The target, a DUF1488 domain-containing protein from Aliidongia: MPIFTFPDDAEWDDELRAVVFSVEVGEYRGQIRVPRSLFQSLLPVSPTPEACVEAFHLERARFEQAVERRIRERRLSPDGNIDLSIADLKQ

The starting binder, a 116-residue nanobody: QVQLQESGGGLVQAGGSLRLSCAASGNTFGIISMGWYRQAPGKEREFVAGILNELTIYADSVKGRFTISRDNAKNTVYLQMNSLKPEDTAVYYCAASSFREFDQYWGQGTQVTVSS

The predicted pose of the binder on its target:
Amino acid sequence: MPIFTFPDDAEWDDELRAVVFSVEVGEYRGQIRVPRSLFQSLLPVSPTPEACVEAFHLERARFEQAVERRIRERRLSPDGNIDLSIADLKQ
Amino acid sequence: QVQLQESGGGLVQAGGSLRLSCAASGNTFGIISMGWYRQAPGKEREFVAGILNELTIYADSVKGRFTISRDNAKNTVYLQMNSLKPEDTAVYYCAASSFREFDQYWGQGTQVTVSS
């Protein structure tokens, strides 16, 4: 069973307009992006940078589980990182 | 599922105050955020105020006049509306979200009418 490590490094990225965090498994090191639009579709509050980061922390396990699933299924984004979508969270 | 019930709306003179309540019932575990939207006739629904954990967020048009608060034991949020203006006239809707269900829930709305 592979061991996933998620450093405590989540932060808002103004250029990507996303919450960004990391995953490590074996030799793979990936950047995960959770776009503002994902939070906008799921929250009843304005998705300010602070609100997006707070929502990530409140539901961290669900985001991590989605990342693990994407990696196990070999479904990386073209650049070798992962852009999460609503569909990834609904599994 | 989750049901949201708003209350506290009514008719008030400009400069007056109202306090809205929104009680969540049903399968409420996993709700992480609640907030208020409003819609005036012929206009799009707009965000008013919300709570996400300890973070409170306000639309610019209501900052300093409205205060959102919550009672976690009752799964209830409140919107204290002070210094009301005629342009605050709208149907106010409560909204909540649960990442477990990946859903947003909406109440039926409560009318707030501010006369000059």

The site centred on a target loop, Leu43 to Ser46, and a neighbouring helical stretch presenting Glu50, Ala51, Glu54, Ala55, Leu58, Glu59 and Arg62. The target's Leu42, Ile86, Leu89 and Lys90 completed it. The nanobody's CDR2 lay against the helix, its framework residues Tyr37 and Phe47 met the loop, and CDR3 reached toward Leu42 and Leu89. Numbering runs sequentially along each chain, with no antibody scheme.

All structures and binding outcomes here were computed, and none was tested by experiment.

## Mutant 1: Ile57Phe, Arg100Gln

Engineered into the starting design, Ile57Phe and Arg100Gln loosened predicted binding. In CDR2, Ile57 had rested on the target's Val45, while Arg100 in CDR3 had lain against the target's Arg62. The mutant could not be placed reliably, so its new contacts were unknown. A phenyl ring may have been too bulky beside Val45, but this pair alone could not show which substitution mattered.

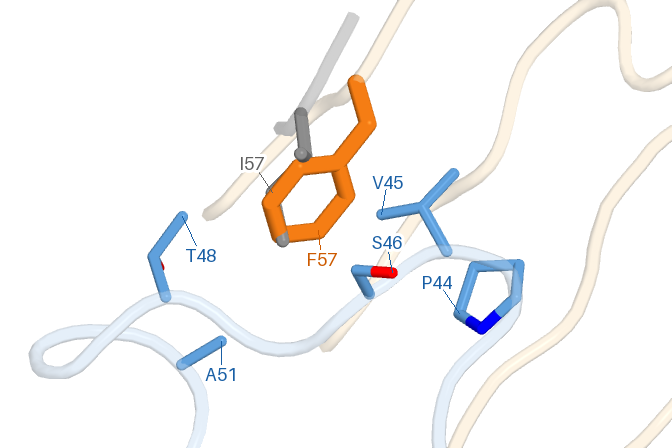
Ile57Phe near the target's Pro44, Val45 and Ser46, with the old side chain gray, the new one orange and target residues blue. Here and below, any dashes link polar atoms that lie close in one sampled model; a bond that most other predictions lack is treated as absent in the text.

## Mutant 2: Arg100Gln

For Arg100Gln alone, the predicted verdict on binding was no real change. Glutamine removed a positive charge from beside the target's Arg62 but also gave up most of the contact with it, and the two effects may have cancelled. That pointed to Phe57 as the likelier problem in mutant 1. The starting design stayed in place.

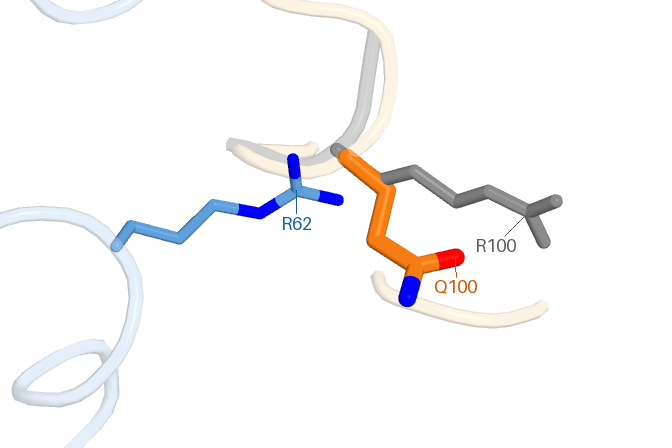
Arg100Gln beside the target's Arg62.

## Mutant 3: Asn53Gly, Arg100Gln, Gln104Ile

Compared with the starting design, Asn53Gly, Arg100Gln and Gln104Ile gave better modelled binding. Asn53 in CDR2 had hydrogen-bonded to the target's Glu54 and packed against Glu54 and Leu58, whereas glycine only grazed them. In CDR3, Gln104's hydrogen bond to the target's Leu43 backbone gave way to isoleucine packing against Leu42 and Leu43.

Burying a nonpolar side chain against two leucines can be worth more than a hydrogen bond that water could also supply. Since Gln100 had been neutral alone, the gain probably came from position 53, position 104 or both. All three substitutions were carried forward.

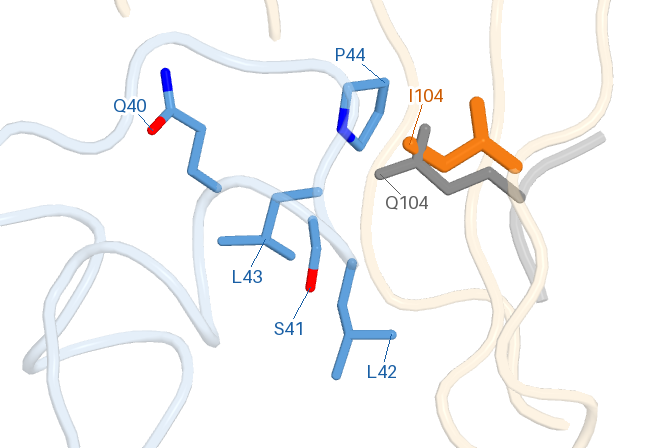
Gln104Ile near the target's Leu42, Leu43 and Pro44.

## Mutant 4: Leu52Met, Phe102Trp, Ile104Phe

With Leu52Met, Phe102Trp and Ile104Phe, the nanobody was expected to bind far less avidly than the best design so far. Leu52 sat at the heart of the CDR2 contact, touching the target's Leu43, Val45, Ala51, Glu54, Ala55 and Leu58. Methionine kept all but Val45. Trp102 added the target's Ile86, and Phe104 exchanged Leu42 for Pro44.

Elsewhere, the binder's Ile32 gained contacts while Phe47, Leu55 and Ser97 lost some. The longer or bulkier side chains may have shifted the whole fit.

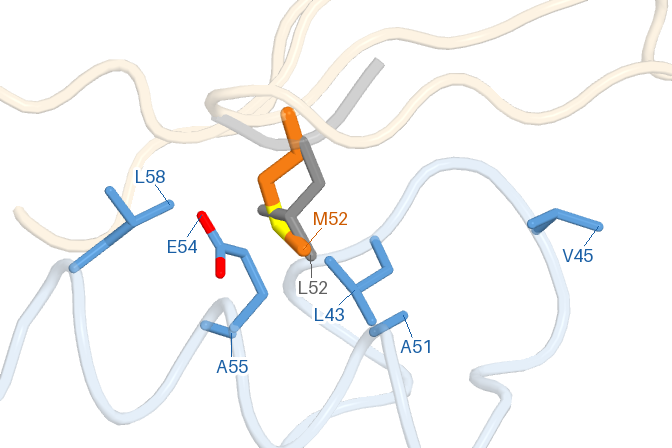
Leu52Met among the target's Leu43, Val45, Ala51, Glu54, Ala55 and Leu58.

## Mutant 5: Phe99Arg, Phe102Ile

When Phe99Arg and Phe102Ile were made in CDR3, predicted binding was comparable to that of the best design so far. Arg99 traded phenylalanine's packing against the target's Leu42, Glu59 and Phe63 for a salt bridge to Glu59. Ile102 held on to the target's Leu89 and Lys90 and reached Ile86 in place of Leu42. The binder's Ser97 also lost its hydrogen bond to the Leu42 backbone. Gains and losses seemed to balance, and the pair was not kept.

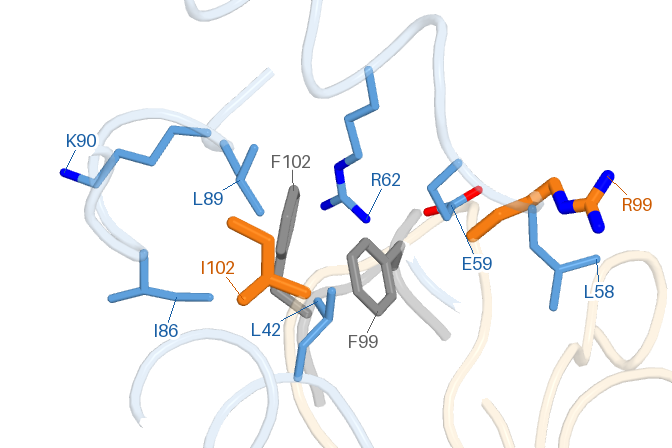
Phe99Arg and Phe102Ile with the target's Leu42, Glu59, Arg62, Ile86 and Leu89.

## Mutant 6: Ile32Val, Leu52Arg, Phe99Trp

Added to the best design so far, Ile32Val, Leu52Arg and Phe99Trp sharply weakened predicted binding. No dependable complex emerged. Ile32 in CDR1 and Phe99 had both leaned on the target's Glu59, and the substitutions shrank one and enlarged the other. Arg52 was the most obvious suspect, since it brought a long, charged side chain to a largely nonpolar patch, though it was not tested alone.

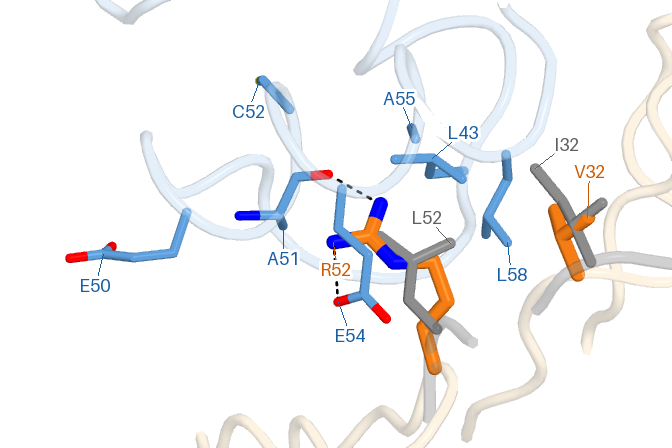
Leu52Arg and Ile32Val with the target's Leu43, Ala51, Glu54, Ala55 and Leu58.

## Mutant 7: Leu55Arg

The computed verdict on Leu55Arg was that binding worsened. Leu55 in CDR2 had covered the target's Glu50, Ala51 and Glu54. Arginine might look a natural partner for two glutamates, but it formed no salt bridge and touched only Glu50. Leucine apparently served better by lying across the alanine and the nonpolar stems of the glutamates, and it was retained.

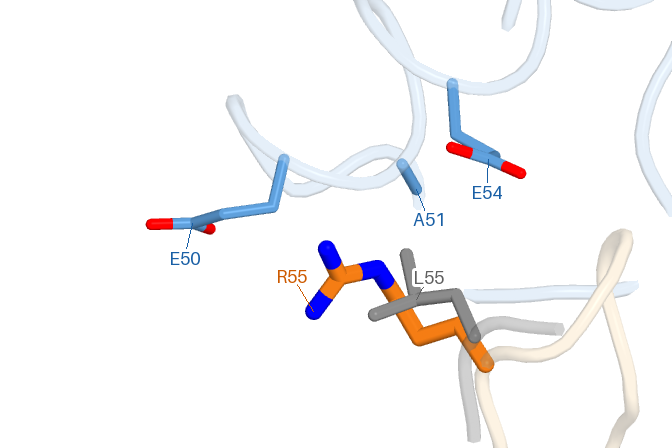
Leu55Arg beside the target's Glu50, Ala51 and Glu54.

## Mutant 8: Leu52Met, Ala96Trp, Phe102Trp

Against the best design so far, Leu52Met, Ala96Trp and Phe102Trp produced much worse modelled binding. Met52 again missed the target's Val45, and the binder's Leu55 again lost the target's Glu54. Trp96 in CDR3 only brushed the target's Pro44, as alanine had. Trp102 added contact with the target's Arg62 and a hydrogen bond to the Leu89 backbone.

The contacts hardly explained so large a drop. Mutant 4 had shared Met52 and Trp102, which cast suspicion on that pair without separating them.

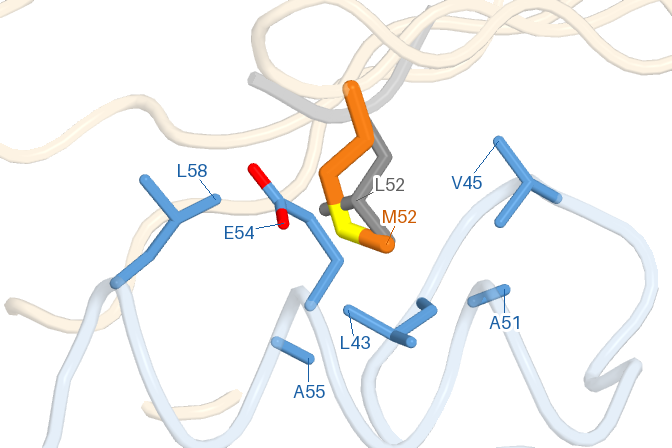
Leu52Met surrounded by the target's Leu43, Val45, Ala51, Glu54, Ala55 and Leu58.

## Mutant 9: Ser33Ala, Phe99Arg, Glu101Gly

With Ser33Ala, Phe99Arg and Glu101Gly, the nanobody was predicted to bind more avidly. Ala33 in CDR1 kept serine's contact with the target's Pro44, offering a plain methyl group to the proline ring. Arg99 formed the salt bridge to the target's Glu59 again, now also packing against it and hydrogen-bonding through its own backbone to Arg62. Glu101 had made no steady contact, and glycine just grazed the target's Arg62 and Lys90.

Arg99 had brought no net gain in mutant 5, so context probably mattered: a flexible Gly101 may have helped CDR3 settle. This became the best design so far.

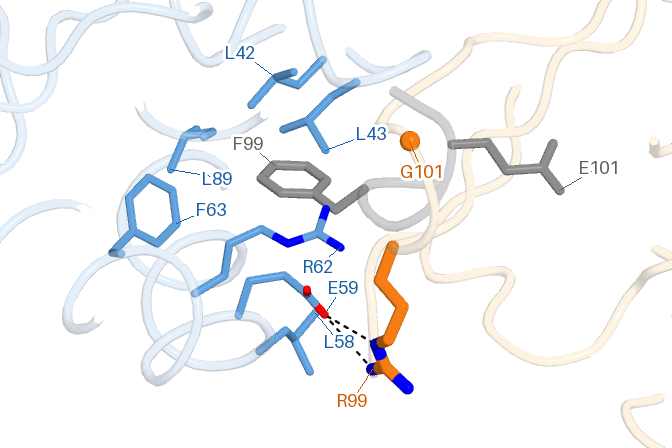
Phe99Arg and Glu101Gly near the target's Leu42, Glu59, Arg62 and Phe63.

## Mutant 10: Phe102Val

When Phe102Val was made alone, predicted binding improved. The ring had spread across the target's Leu42, Glu59, Arg62 and Leu89, while valine tucked against Leu42, Ile86, Leu89 and Lys90. The binder's Gly101 gained a backbone hydrogen bond to Arg62, and its Ile104 reached Pro44, although Arg99's salt bridge dropped out of this model. A compact, branched side chain seemed to fit this nonpolar patch while leaving the loop room to close in. Val102 was carried forward.

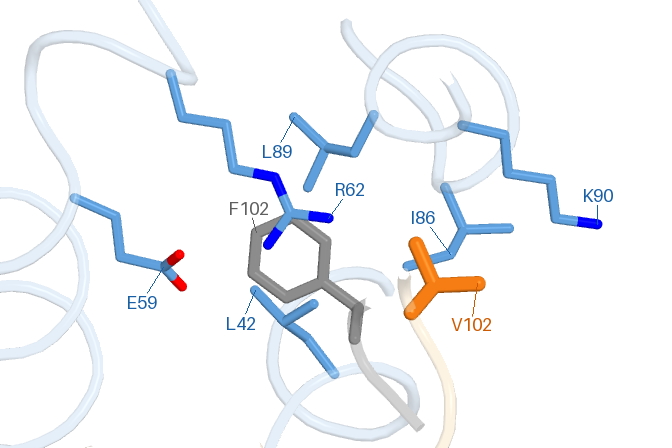
Phe102Val with the target's Leu42, Arg62, Ile86, Leu89 and Lys90.

## Mutant 11: Leu52Phe, Ile57Tyr, Ile104Leu

Built into the best design so far, Leu52Phe, Ile57Tyr and Ile104Leu greatly loosened modelled binding. The mutant found no convincing position on the target. Leu52 and Ile57 had both touched the target's Val45, so two aromatic rings there may have crowded each other and the target loop, echoing mutant 1. Leu104 was a milder change against the target's Leu42, Leu43 and Pro44, and its share was unknown.

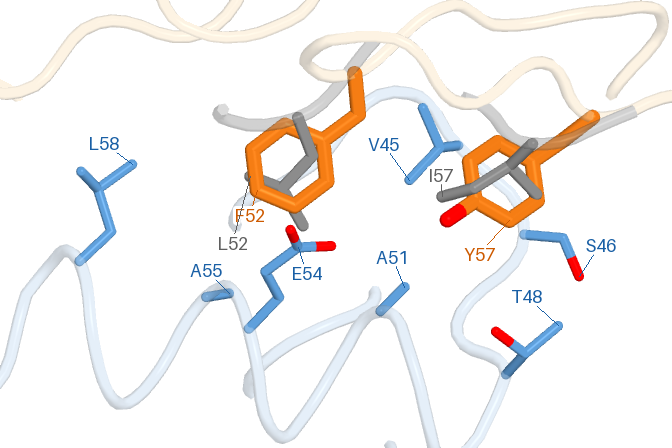
Leu52Phe and Ile57Tyr near the target's Val45, Ala51, Glu54 and Leu58.

## Mutant 12: Ile32Leu, Ser98Leu

For Ile32Leu with Ser98Leu, the predicted verdict was improved binding. Ile32 had touched only the target's Glu59, and leucine, which branches farther from the backbone, reached Leu58 as well. Leu98 in CDR3, like the serine before it, scarcely met the target. The binder's Leu52 lost the target's Val45, so that loss alone was unlikely to explain mutants 4 and 8, and Val102 lost Leu42.

The new leucine-to-leucine contact was the most visible gain, though Leu98 could have helped shape its loop. Both substitutions were kept.

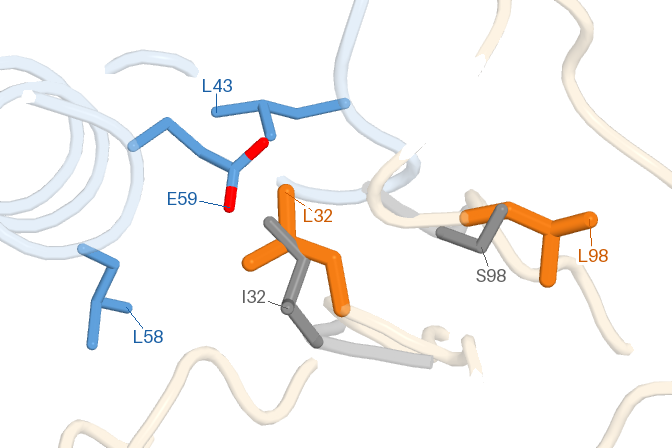
Ile32Leu and Ser98Leu with the target's Leu43, Leu58 and Glu59.

## Mutant 13: Gly50Tyr, Gly53Ser

Relative to the best design so far, Gly50Tyr and Gly53Ser gave far poorer computed binding. The binding mode became too uncertain to read. These CDR2 glycines had lightly touched the target's Val45 and Leu58, respectively. A light touch need not mean spare room, and tyrosine at position 50 may have blocked the target loop's approach. Position 53 had once accommodated asparagine, so serine's size was a less likely cause.

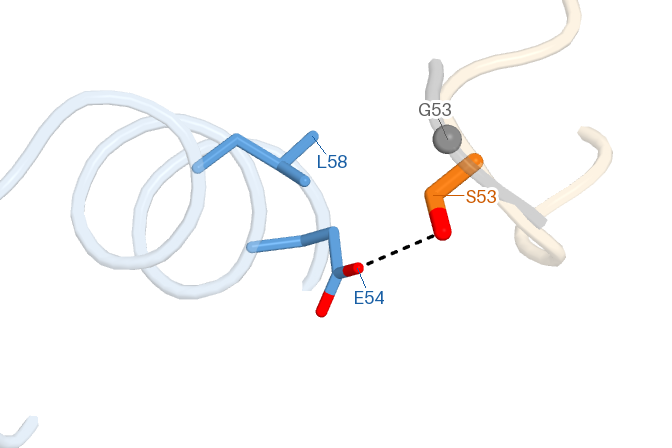
Gly53Ser beside the target's Glu54 and Leu58.

## Mutant 14: Gly35Tyr, Gly50Glu, Gly53Ala

With Gly35Tyr, Gly50Glu and Gly53Ala, the nanobody was expected to bind much less avidly. Again there was no trustworthy complex. The binder's Gly35 and Gly50 had lain just beside the target's Pro44 and Val45. A large ring and a carboxylate could both have obstructed that nonpolar loop, while the effect of the small Ala53 could not be separated out.

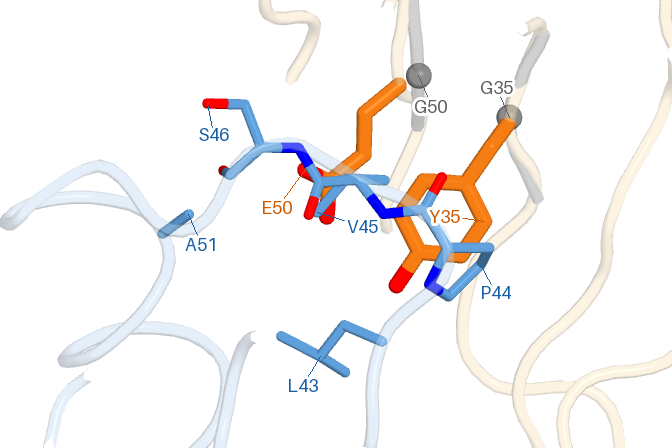
Gly50Glu and Gly35Tyr, laid onto the earlier design's pose, near the target's Pro44, Val45 and Ser46.

## Mutant 15: Leu32Asp

When Leu32Asp was made, predicted binding was far poorer. The mutant could not be docked with confidence. Leu32 had packed against the target's Leu58 and Glu59, and aspartate would both remove nonpolar cover from the first and bring a like charge to the second. As a lone substitution, it showed how sensitive this CDR1 position was.

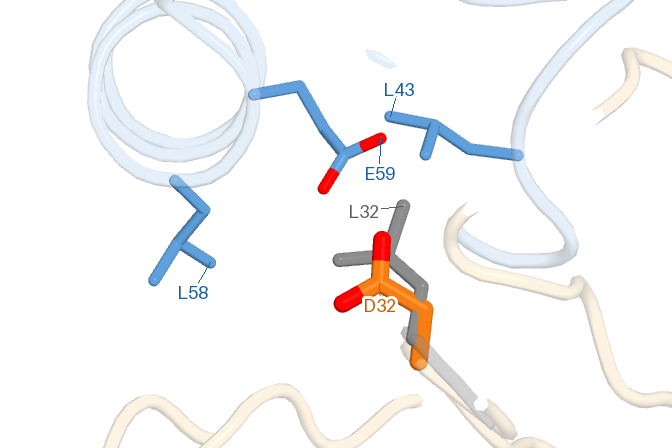
Leu32Asp, laid onto the earlier design's pose, near the target's Leu43, Leu58 and Glu59.

## Mutant 16: Leu98Asp, Gly101Ser, Ile104Met

Introduced into the best design so far, Leu98Asp, Gly101Ser and Ile104Met weakened predicted binding. Asp98 only skimmed the target's Arg62, with no salt bridge, and Ser101 preserved glycine's backbone hydrogen bond to it. Met104 kept the target's Leu43 and Pro44 but lost Leu42. That loss, or an altered CDR3 shape, may have outweighed a new hydrogen bond from the binder's Arg99 to the target's Leu58 backbone.

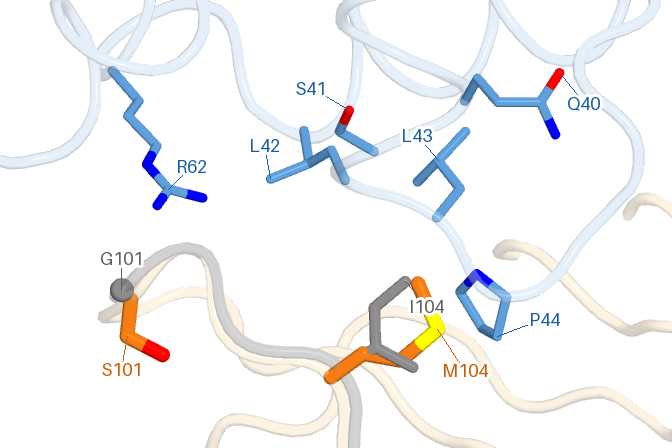
Ile104Met and Gly101Ser with the target's Leu42, Leu43, Pro44 and Arg62.

## Mutant 17: Leu32Asn, Leu52Val, Gln100Arg

The modelled verdict on Leu32Asn, Leu52Val and Gln100Arg was much worse binding. No reliable arrangement was found. Both leucines had packed against the target's Leu58, and making one polar and the other shorter probably stripped that patch of its partners. Arg100 restored a positive charge near the target's Arg62, but mutant 2 suggested that this mattered less.

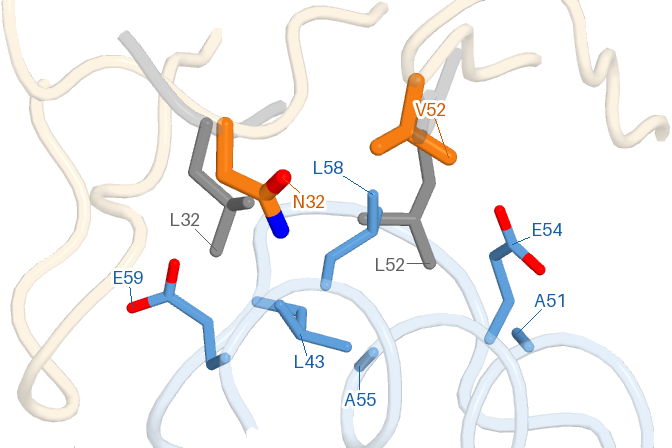
Leu52Val and Leu32Asn, laid onto the earlier design's pose, near the target's Leu43, Ala55, Leu58 and Glu59.

## The best design and what the target favors

Mutant 12 was the best design overall, with a confidently modelled interface and far better predicted binding than the start. It carried Ile32Leu, Ser33Ala, Asn53Gly, Ser98Leu, Phe99Arg, Arg100Gln, Glu101Gly, Phe102Val and Gln104Ile.

Its sequence: QVQLQESGGGLVQAGGSLRLSCAASGNTFGILAMGWYRQAPGKEREFVAGILGELTIYADSVKGRFTISRDNAKNTVYLQMNSLKPEDTAVYYCAASLRQGVDIYWGQGTQVTVSS

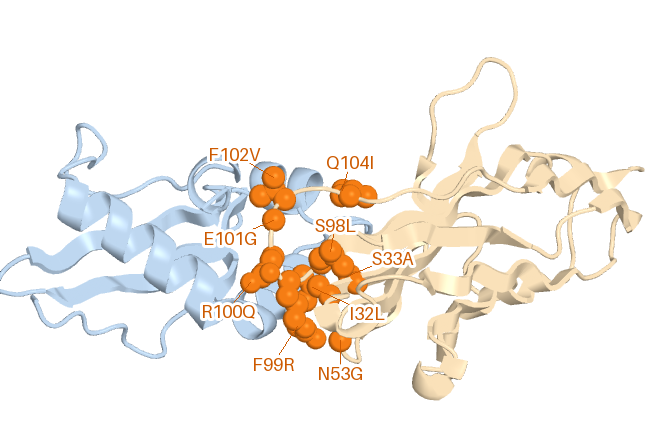
The whole final complex, with the target pale blue, the binder pale orange and side chains that differ from the start as orange spheres.

The predictions favored aliphatic side chains of the right size. Along the target's helix, that meant binder leucines at 32, against Leu58 and Glu59, at 52, against the patch around Ala55, and at 55, across Ala51 and its neighbouring glutamates. Every mutant that replaced Leu52 fared far worse, though each carried other substitutions too.

Around the target's Pro44 and Val45, the favored binder kept Ala33, Tyr37, Phe47, Ile57 and Ser97, with glycines at 35 and 50 apparently leaving room for the loop. In CDR3, it set Ile104 against the target's Leu42, Leu43 and Pro44, and a compact Val102 against Ile86, Leu89 and Lys90. Polar contacts clustered at the target's Glu59, salt-bridged to Arg99 in the final model, and Arg62, which bonded to the backbone of Arg99 and Gly101.

The predictions argued against aspartate at binder position 32 and arginine at 55. Less directly, they discouraged tryptophan at 102, aromatic rings at 52 or 57, and large side chains at 35 or 50. On this target, a close nonpolar fit was generally favored over added bulk or a charge that merely looked complementary.